# Side-chain requirements of a minibinder against a Bacteroidota methylesterase

The site examined on the Bacteroidota protein-glutamate methylesterase/protein-glutamine glutaminase posed a problem of mixed chemistry. Nonpolar, hydroxyl-bearing and charged side chains lay close together on a helix and its neighbouring loops, and any polar group that a binder covered would have to give up water.

Target sequence: MEQKATQPSFKKILVIDDSATDRYIAKRMAEKYYFAEEIVLQELATTALQYLLSLEGTPHLLPQFIFLDINMPEMNGFEFLEEYAKFSESIKLNCIIMMITSSTHPGDLKRAESNPLVIGFLNKPLSKEKFESIKDEFLLKKH

Starting minibinder, 74 residues: PSLSEMEEEAERDRLFLQGLMMLKRIERLFKRGLKGTAEFRRDVKALRKHLKKIPPDSEVKQFIRAMLQNILDN

The predicted pose of the binder on its target:
Amino acid sequence: MEQKATQPSFKKILVIDDSATDRYIAKRMAEKYYFAEEIVLQELATTALQYLLSLEGTPHLLPQFIFLDINMPEMNGFEFLEEYAKFSESIKLNCIIMMITSSTHPGDLKRAESNPLVIGFLNKPLSKEKFESIKDEFLLKKH
Amino acid sequence: PSLSEMEEEAERDRLFLQGLMMLKRIERLFKRGLKGTAEFRRDVKALRKHLKKIPPDSEVKQFIRAMLQNILDN
Repeated sequence: MEQKATQPSFKKILVIDDSATDRYIAKRMAEKYYFAEEIVLQELATTALQYLLSLEGTPHLLPQFIFLDINMPEMNGFEFLEEYAKFSESIKLNCIIMMITSSTHPGDLKRAESNPLVIGFLNKPLSKEKFESIKDEFLLKKH
Repeated sequence: PSLSEMEEEAERDRLFLQGLMMLKRIERLFKRGLKGTAEFRRDVKALRKHLKKIPPDSEVKQFIRAMLQNILDN
């Protein structure tokens, strides 16, 4: 299957971030660089958990990537991971978690690196270069 | 698209992102309860000046204006 600049690279991603501005930037950048066909935005970690659980019976509808903000009110990104860890393997095997942050805190990086559910750790904003890097790592190349 | 059109699009994207990052800084100050500070007022003034560079019919400008107004009203 060949992918071109006008075709989204992935079917669905989920962005979990309490900042309306950061959600807007993430959506706009993902659309501009054809990263995903569907971009689901969630303001709260708790509603994001409920969304994912609702898809347990339909794993083909799960987001391929979850971009998870660290600093959120009520339930932060690491607390999200504690609850997510309790989910079935059918959910956890279908989603790649990338933690995102506005600034790098050494403790947050070390904590993210020690969590086996976390595949990547990225500074905001999600840029052209970051999306292209993810595509290069996780997308089958056409020969 | 021509090279000139690509350069104009890149400049618009730069202006859009700069405006969005300025809005994000204002949003952070608001969430920290710092709406009444000189820093907040300076950032709002700078964003309003920046918005003059952005085409009036762009979705990004409309988003920034709406979000800023919501912050100022609350």

Binding was never measured; all structures and outcomes were computed predictions. Each mutant was compared with the parent sequence, meaning the best design up to that point, and its substitutions were carried forward only where stated. All substitutions were in the binder, and target residues are identified as such.

## 1. F63E

F63, on binder helix 3, rested against target T21 and Y24. In the model, F63E rendered the binder less sticky toward the target. The mutant could not be placed reliably, but a carboxylate was probably a poor replacement for a ring lying against a methyl group and an aromatic side chain.

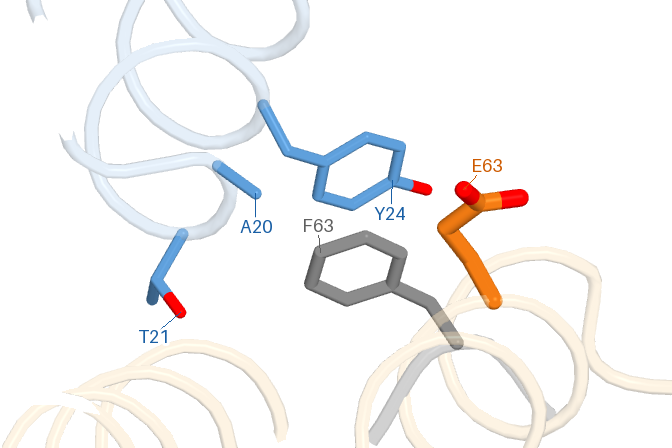
F63E beside target A20, T21 and Y24, with the old side chain in gray, the new one in orange and target residues in blue. Only one of the repeated predictions is pictured each time, with dashes for its possible hydrogen bonds; only those that persist from model to model count as bonds in the text.

## 2. E27R and F63I

E27, on binder helix 1, hydrogen-bonded to target S19, T21 and the A20 backbone, while binder F63 covered target T21 and Y24. For E27R with F63I, predicted binding was much lower. No dependable complex emerged. Either the loss of hydrogen-bond acceptors or the smaller packing surface could have been responsible.

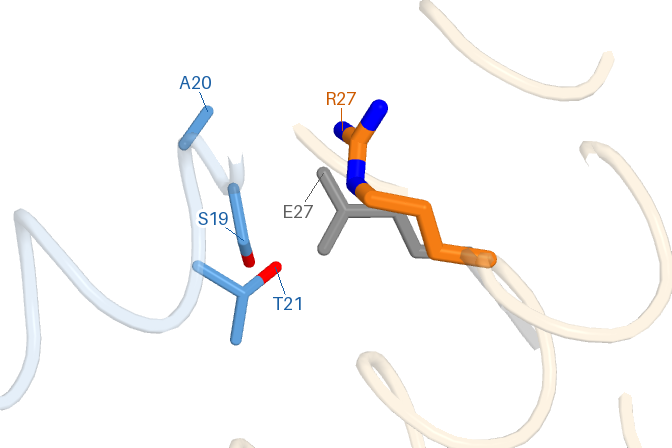
E27R laid onto the parent's pose, with target S19, A20 and T21.

## 3. L20F and V60Y

L20, on helix 1, lay against target Y24 and I25, and V60, on helix 3, met target Y24 and R28. The prediction for L20F with V60Y was a large impairment. The binding geometry was uncertain. Both substitutions added bulk near target Y24, which suggested crowding without showing which was at fault.

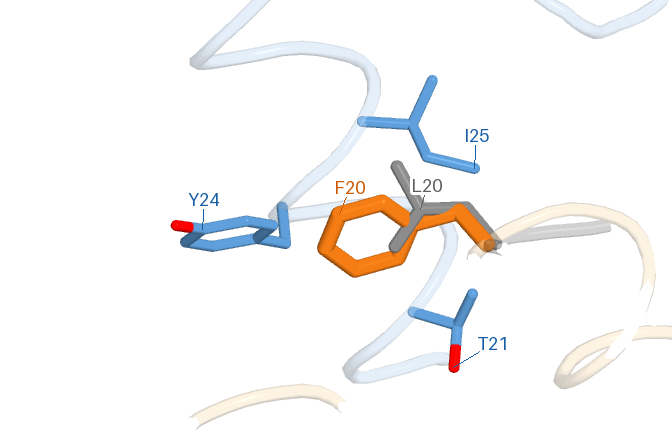
L20F with target T21, Y24 and I25.

## 4. D13Q

D13, on helix 1, formed salt bridges with target R28 and K32. Modelled binding deteriorated after D13Q. Although the new contacts could not be assigned, a neutral amide would have forfeited the attraction to this basic patch.

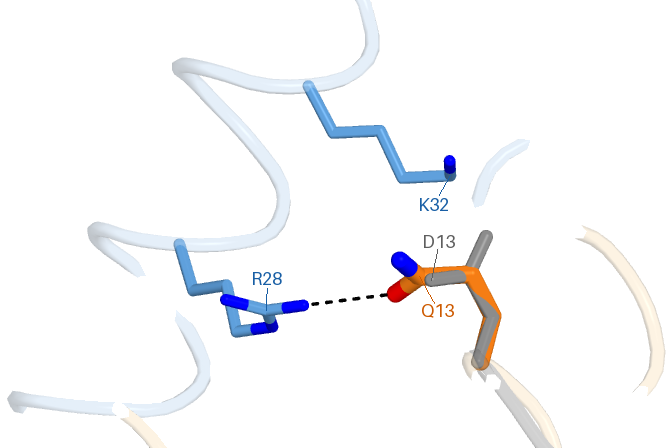
D13Q with target R28 and K32.

## 5. E9D and L23F

On helix 1, E9 had no consistent partner and L23 leaned on target T21. Together, E9D and L23F were predicted to make the binder far less sticky. The mutant had no trustworthy placement. A ring may have been too bulky beside target T21, or aspartate may have weakened the binder's helix.

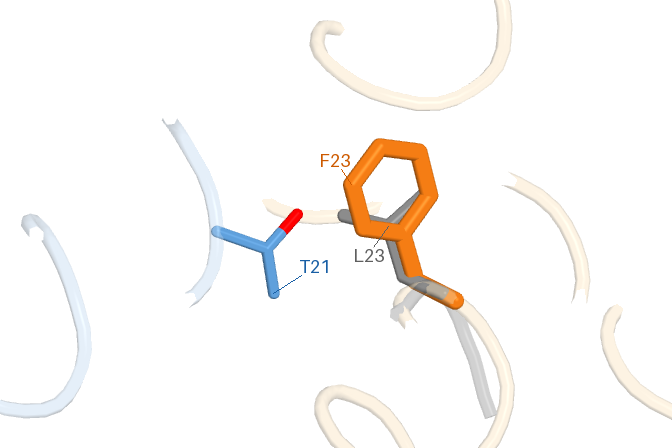
L23F laid onto the parent's pose, with target T21.

## 6. R28P

Binder R28, on helix 1, hydrogen-bonded to S102 in a target loop. For R28P, computed binding was lower. The arrangement of the complex was unresolved. Proline cannot donate that hydrogen bond and tends to distort helices, and either effect could have contributed.

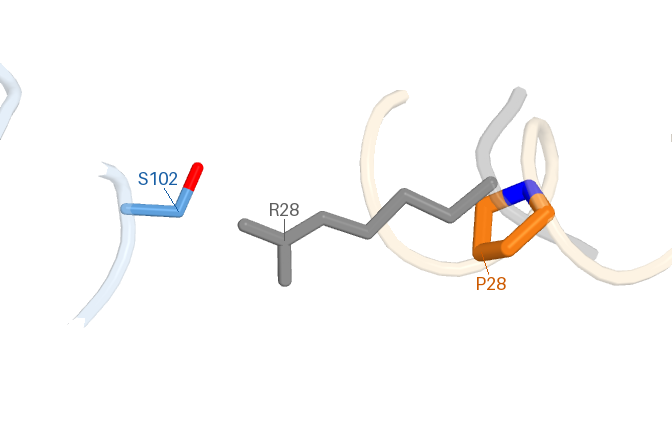
Binder substitution R28P with target S102.

## 7. L17M

L17, on helix 1, only grazed target I25. L17M was predicted to be a large improvement, and this mutant became the parent sequence. M17 touched target I25 just as lightly, so the contacts did not explain the gain. The flexible, unbranched side chain may have been easier to accommodate.

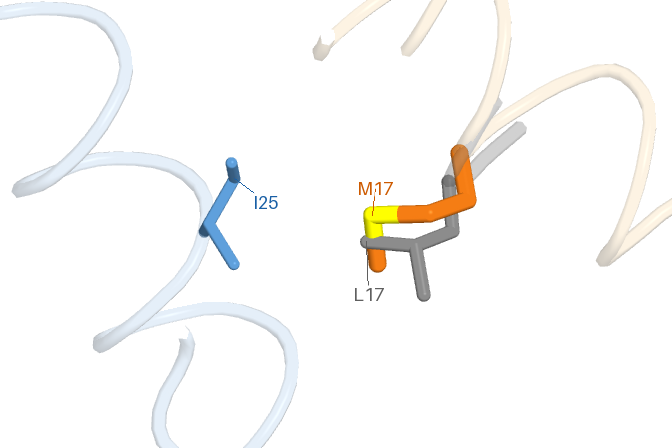
L17M with target I25.

## 8. L20F and F63Y

Binder L20 contacted target Y24 and I25, and binder F63 contacted target T21 and Y24. After L20F with F63Y, predicted binding deteriorated sharply. No convincing bound arrangement was found. L20F had now appeared in two poor mutants, but the hydroxyl added at position 63 was also a plausible cause.

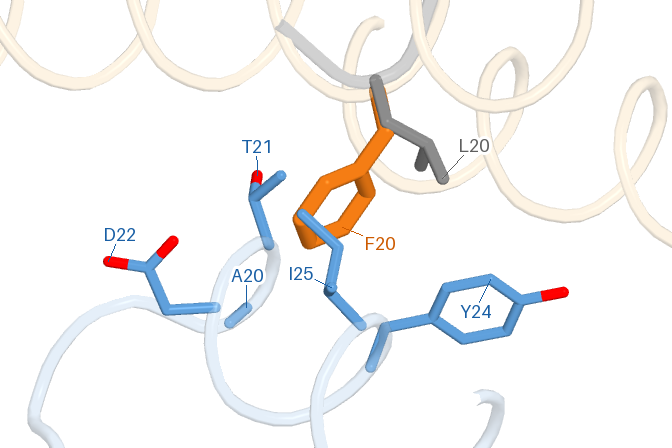
L20F laid onto the parent's pose, with target A20, T21, D22, Y24 and I25.

## 9. F16E and F63W

F16, on helix 1, lay along target R28, while F63 sat on target T21 and Y24. In the model, F16E with F63W rendered the binder stickier, and both substitutions entered the parent sequence.

E16 made only marginal contact with target R28, whereas W63 spanned target A20, T21 and Y24. Binder E9 gained a salt bridge to target K32, and binder L23 and M67 lost their contacts with target T21 and A20, respectively. The broad indole may have taken over that packing, and the added negative charge may have suited the basic patch. The two contributions could not be separated.

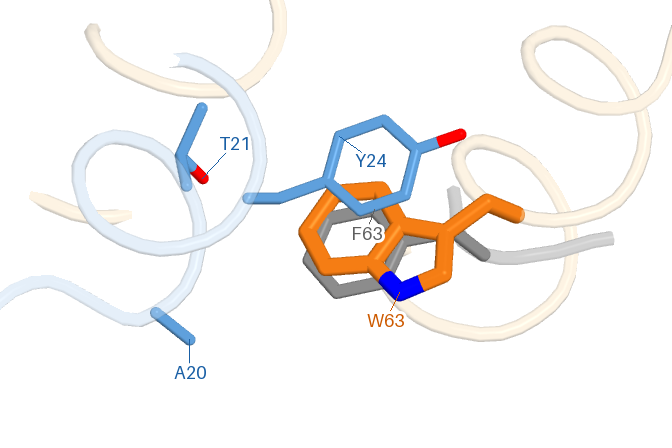
F63W with target A20, T21 and Y24.

## 10. M21Q

Binder M21, on helix 1, brushed target I25 and P125. For M21Q, predicted binding was higher, and the substitution was carried forward. Q21 kept the same faint contacts, which left the gain unexplained. An amide may have been better suited to a partly solvated edge.

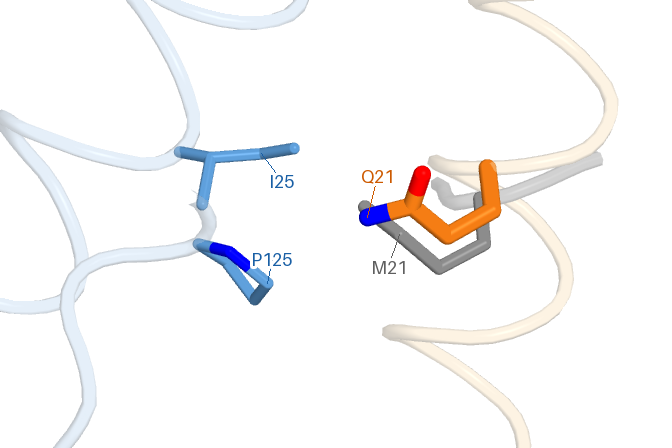
M21Q with target I25 and P125.

## 11. W63Y

W63 covered target A20, T21 and Y24. The computed effect of W63Y was a large impairment. Y63 stayed against target Y24 and hydrogen-bonded to the target A20 backbone, but its packing against target A20 and T21 was gone. Binder E27 also lost its bond to the target T21 backbone. The new hydrogen bond apparently did not repay these losses.

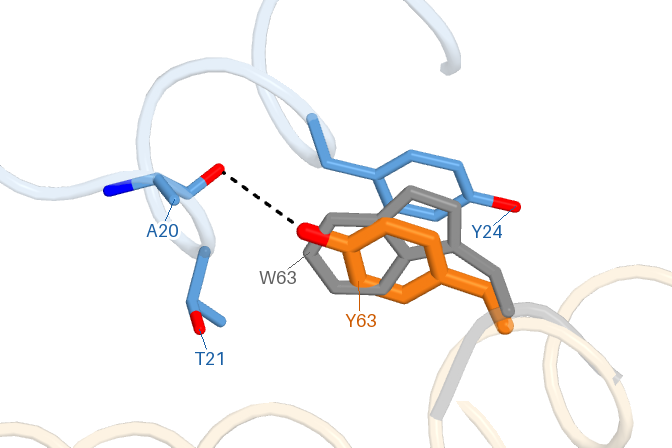
W63Y with target A20, T21 and Y24.

## 12. L20F and W63S

L20 now nestled among target T21, Y24 and I25, and W63 lay over target A20, T21 and Y24. Modelled binding deteriorated greatly after L20F with W63S. The binder's position could not be established. Serine removed most of the nonpolar surface at position 63, so any crowding by F20 was again confounded with another change.

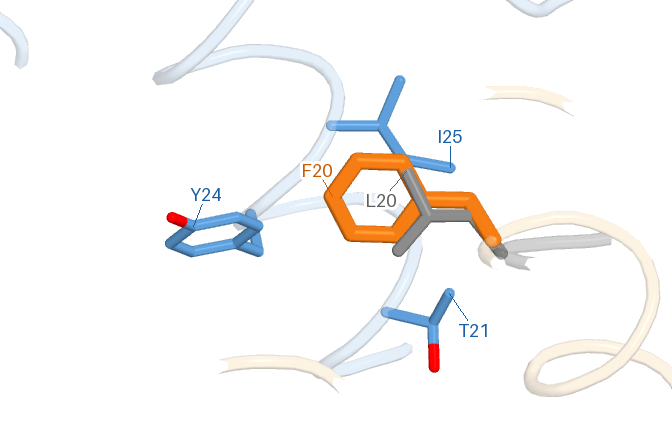
L20F with target T21, Y24 and I25.

## 13. V60S

In the parent sequence, V60 rested on target R28. V60S was predicted to leave the binder about as sticky as before, and it was not retained. S60 hydrogen-bonded to target Y24, and binder M67 regained contact with target A20. These interactions may have offset the lost packing, or valine may have contributed little.

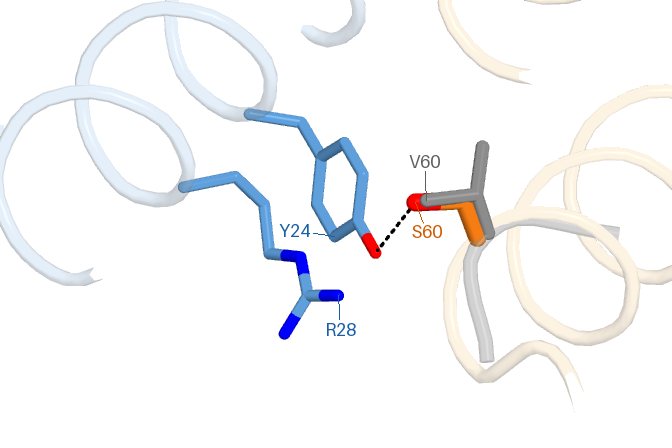
V60S with target Y24 and R28.

## 14. K31E

K31, on helix 1, engaged target loop residue D18 through a salt bridge and a hydrogen bond to its backbone. For K31E, computed binding was lower. E31 placed a negative charge near target D18, probably turning attraction into repulsion.

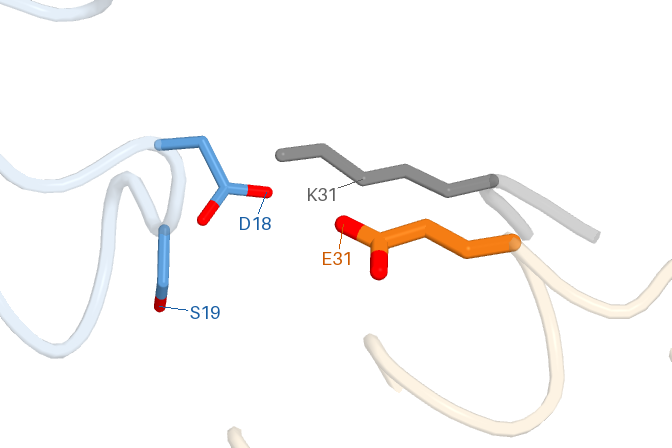
K31E with target D18 and S19.

## 15. L20Q

L20 occupied the surface formed by target T21, Y24 and I25. L20Q amounted to a severe predicted impairment. Q20 retained contact only with target I25. Because glutamine is close to leucine in size, the result suggested a need for leucine's nonpolar, branched shape.

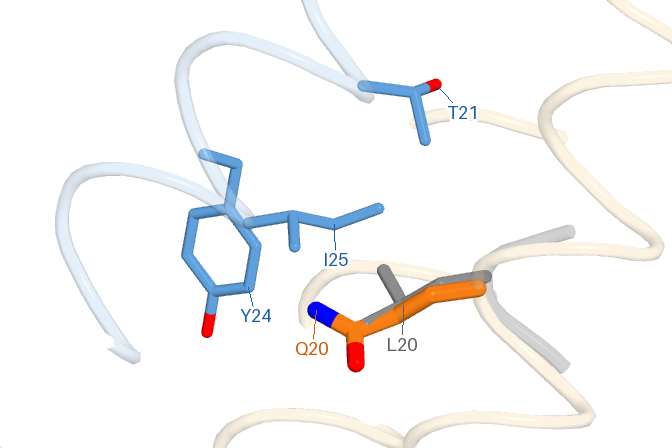
L20Q with target T21, Y24 and I25.

## 16. W63K

The indole of W63 extended across target A20, T21 and Y24. Predicted binding deteriorated after W63K. K63 touched only target Y24, while binder L23 reached target T21 and binder M67 reached target A20 and T21. This compensation may explain why lysine cost less than tyrosine had, and the comparison suggested that an aromatic ring alone was insufficient.

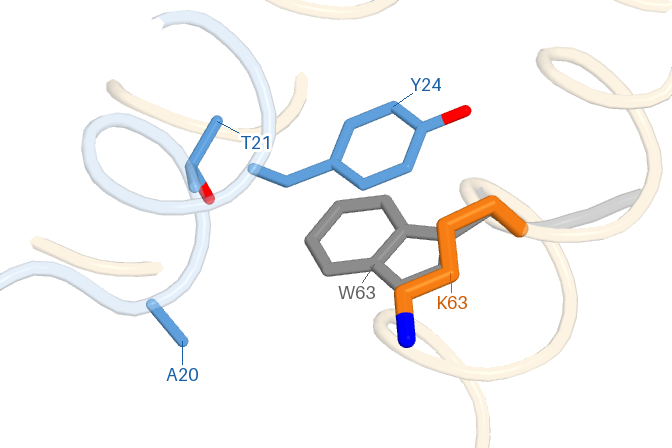
W63K with target A20, T21 and Y24.

## 17. M17Y and V60P

M17 by now fitted against target I25, M29 and P125, and V60 against target R28. In the model, M17Y with V60P rendered the binder less sticky. Y17 kept target I25 and P125 but lost M29, and P60 still met target R28. Binder E16 gained a salt bridge to target R28, and binder E59 gained packing and a hydrogen bond with target Y24. A poorer fit of the rigid ring, or strain from proline in helix 3, may have outweighed those additions.

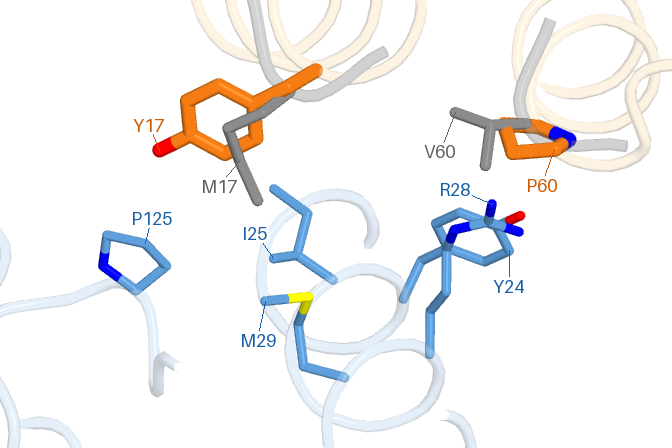
M17Y and V60P with target Y24, I25, R28, M29 and P125.

## 18. E27L and V60E

E27 hydrogen-bonded to target S19 and T21 and to the backbone of target A20 and T21, while V60 contacted target R28. For E27L with V60E, predicted binding was much lower.

L27 scarcely reached target A20. E60 lay against target Y24 and formed salt bridges with target R28 and K32, and binder D13, E16 and E59 gained contacts with target Y33, K32 and R28, respectively. However, binder K31 lost its salt bridge to target D18, and W63 left target A20. Gains at one end of the site apparently failed to offset losses at the other, although neither substitution was tested alone.

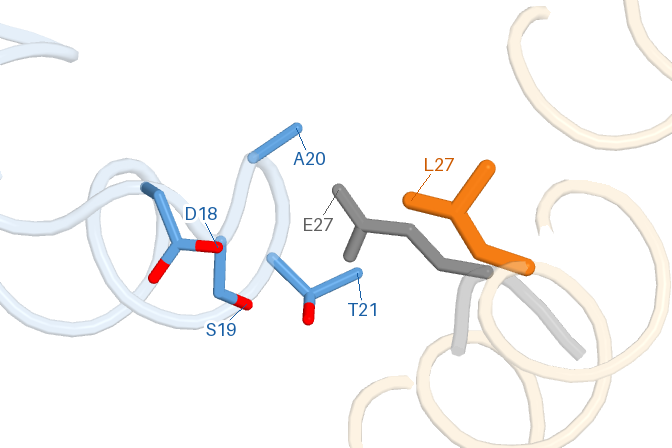
E27L with target D18, S19, A20 and T21.

## 19. E27S

E27 sat against target S19 and hydrogen-bonded across target S19, A20 and T21, where a loop entered the helix. The prediction for E27S was a large impairment. S27 made no persistent contact, and the salt bridge between binder K31 and target D18 disappeared. Serine was probably too short to reach the hydroxyls and backbone amides that the carboxylate had engaged.

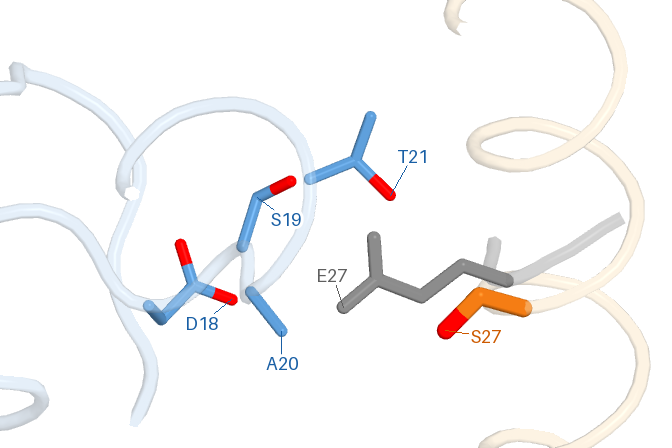
E27S with target D18, S19, A20 and T21.

## Final design and what the predictions favored

The best design carried F16E, L17M, M21Q and F63W. Its predicted binding was far better than that of the starting sequence, and its interface was modelled with confidence.

Final sequence: PSLSEMEEEAERDRLEMQGLQMLKRIERLFKRGLKGTAEFRRDVKALRKHLKKIPPDSEVKQWIRAMLQNILDN

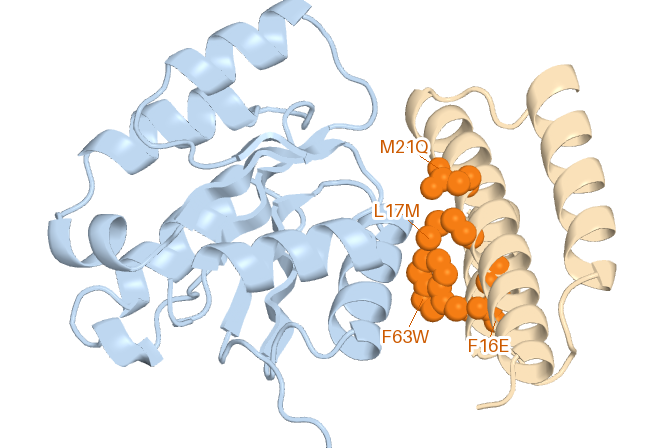
The whole final complex, with the target in pale blue, the binder in pale orange and side chains that differ from the start as orange spheres.

The predictions favored a nonpolar centre on the target helix. Leucine at binder position 20 covered target T21, Y24 and I25, and tryptophan at 63 covered target A20, T21 and Y24. A flexible methionine was preferred at 17, where it ultimately met target I25, M29 and P125.

Around that centre, they favored complementary polar groups: glutamate at binder position 27 for the start of the target helix, lysine at 31 opposite target D18, and aspartate at 13 near target K32. Binder K24 and E59 also formed salt bridges, with target D22 and R28 respectively, but were never varied. Position 60 accepted serine about as well as valine.

The changes to avoid, according to the predictions, were shortening binder E27, making position 20 polar, exchanging W63 for tyrosine or lysine, neutralizing D13, reversing the charge at 31 and placing proline at 28. Phenylalanine at 20 was also suspect, since every mutant carrying it fared far worse, although it always came with another substitution.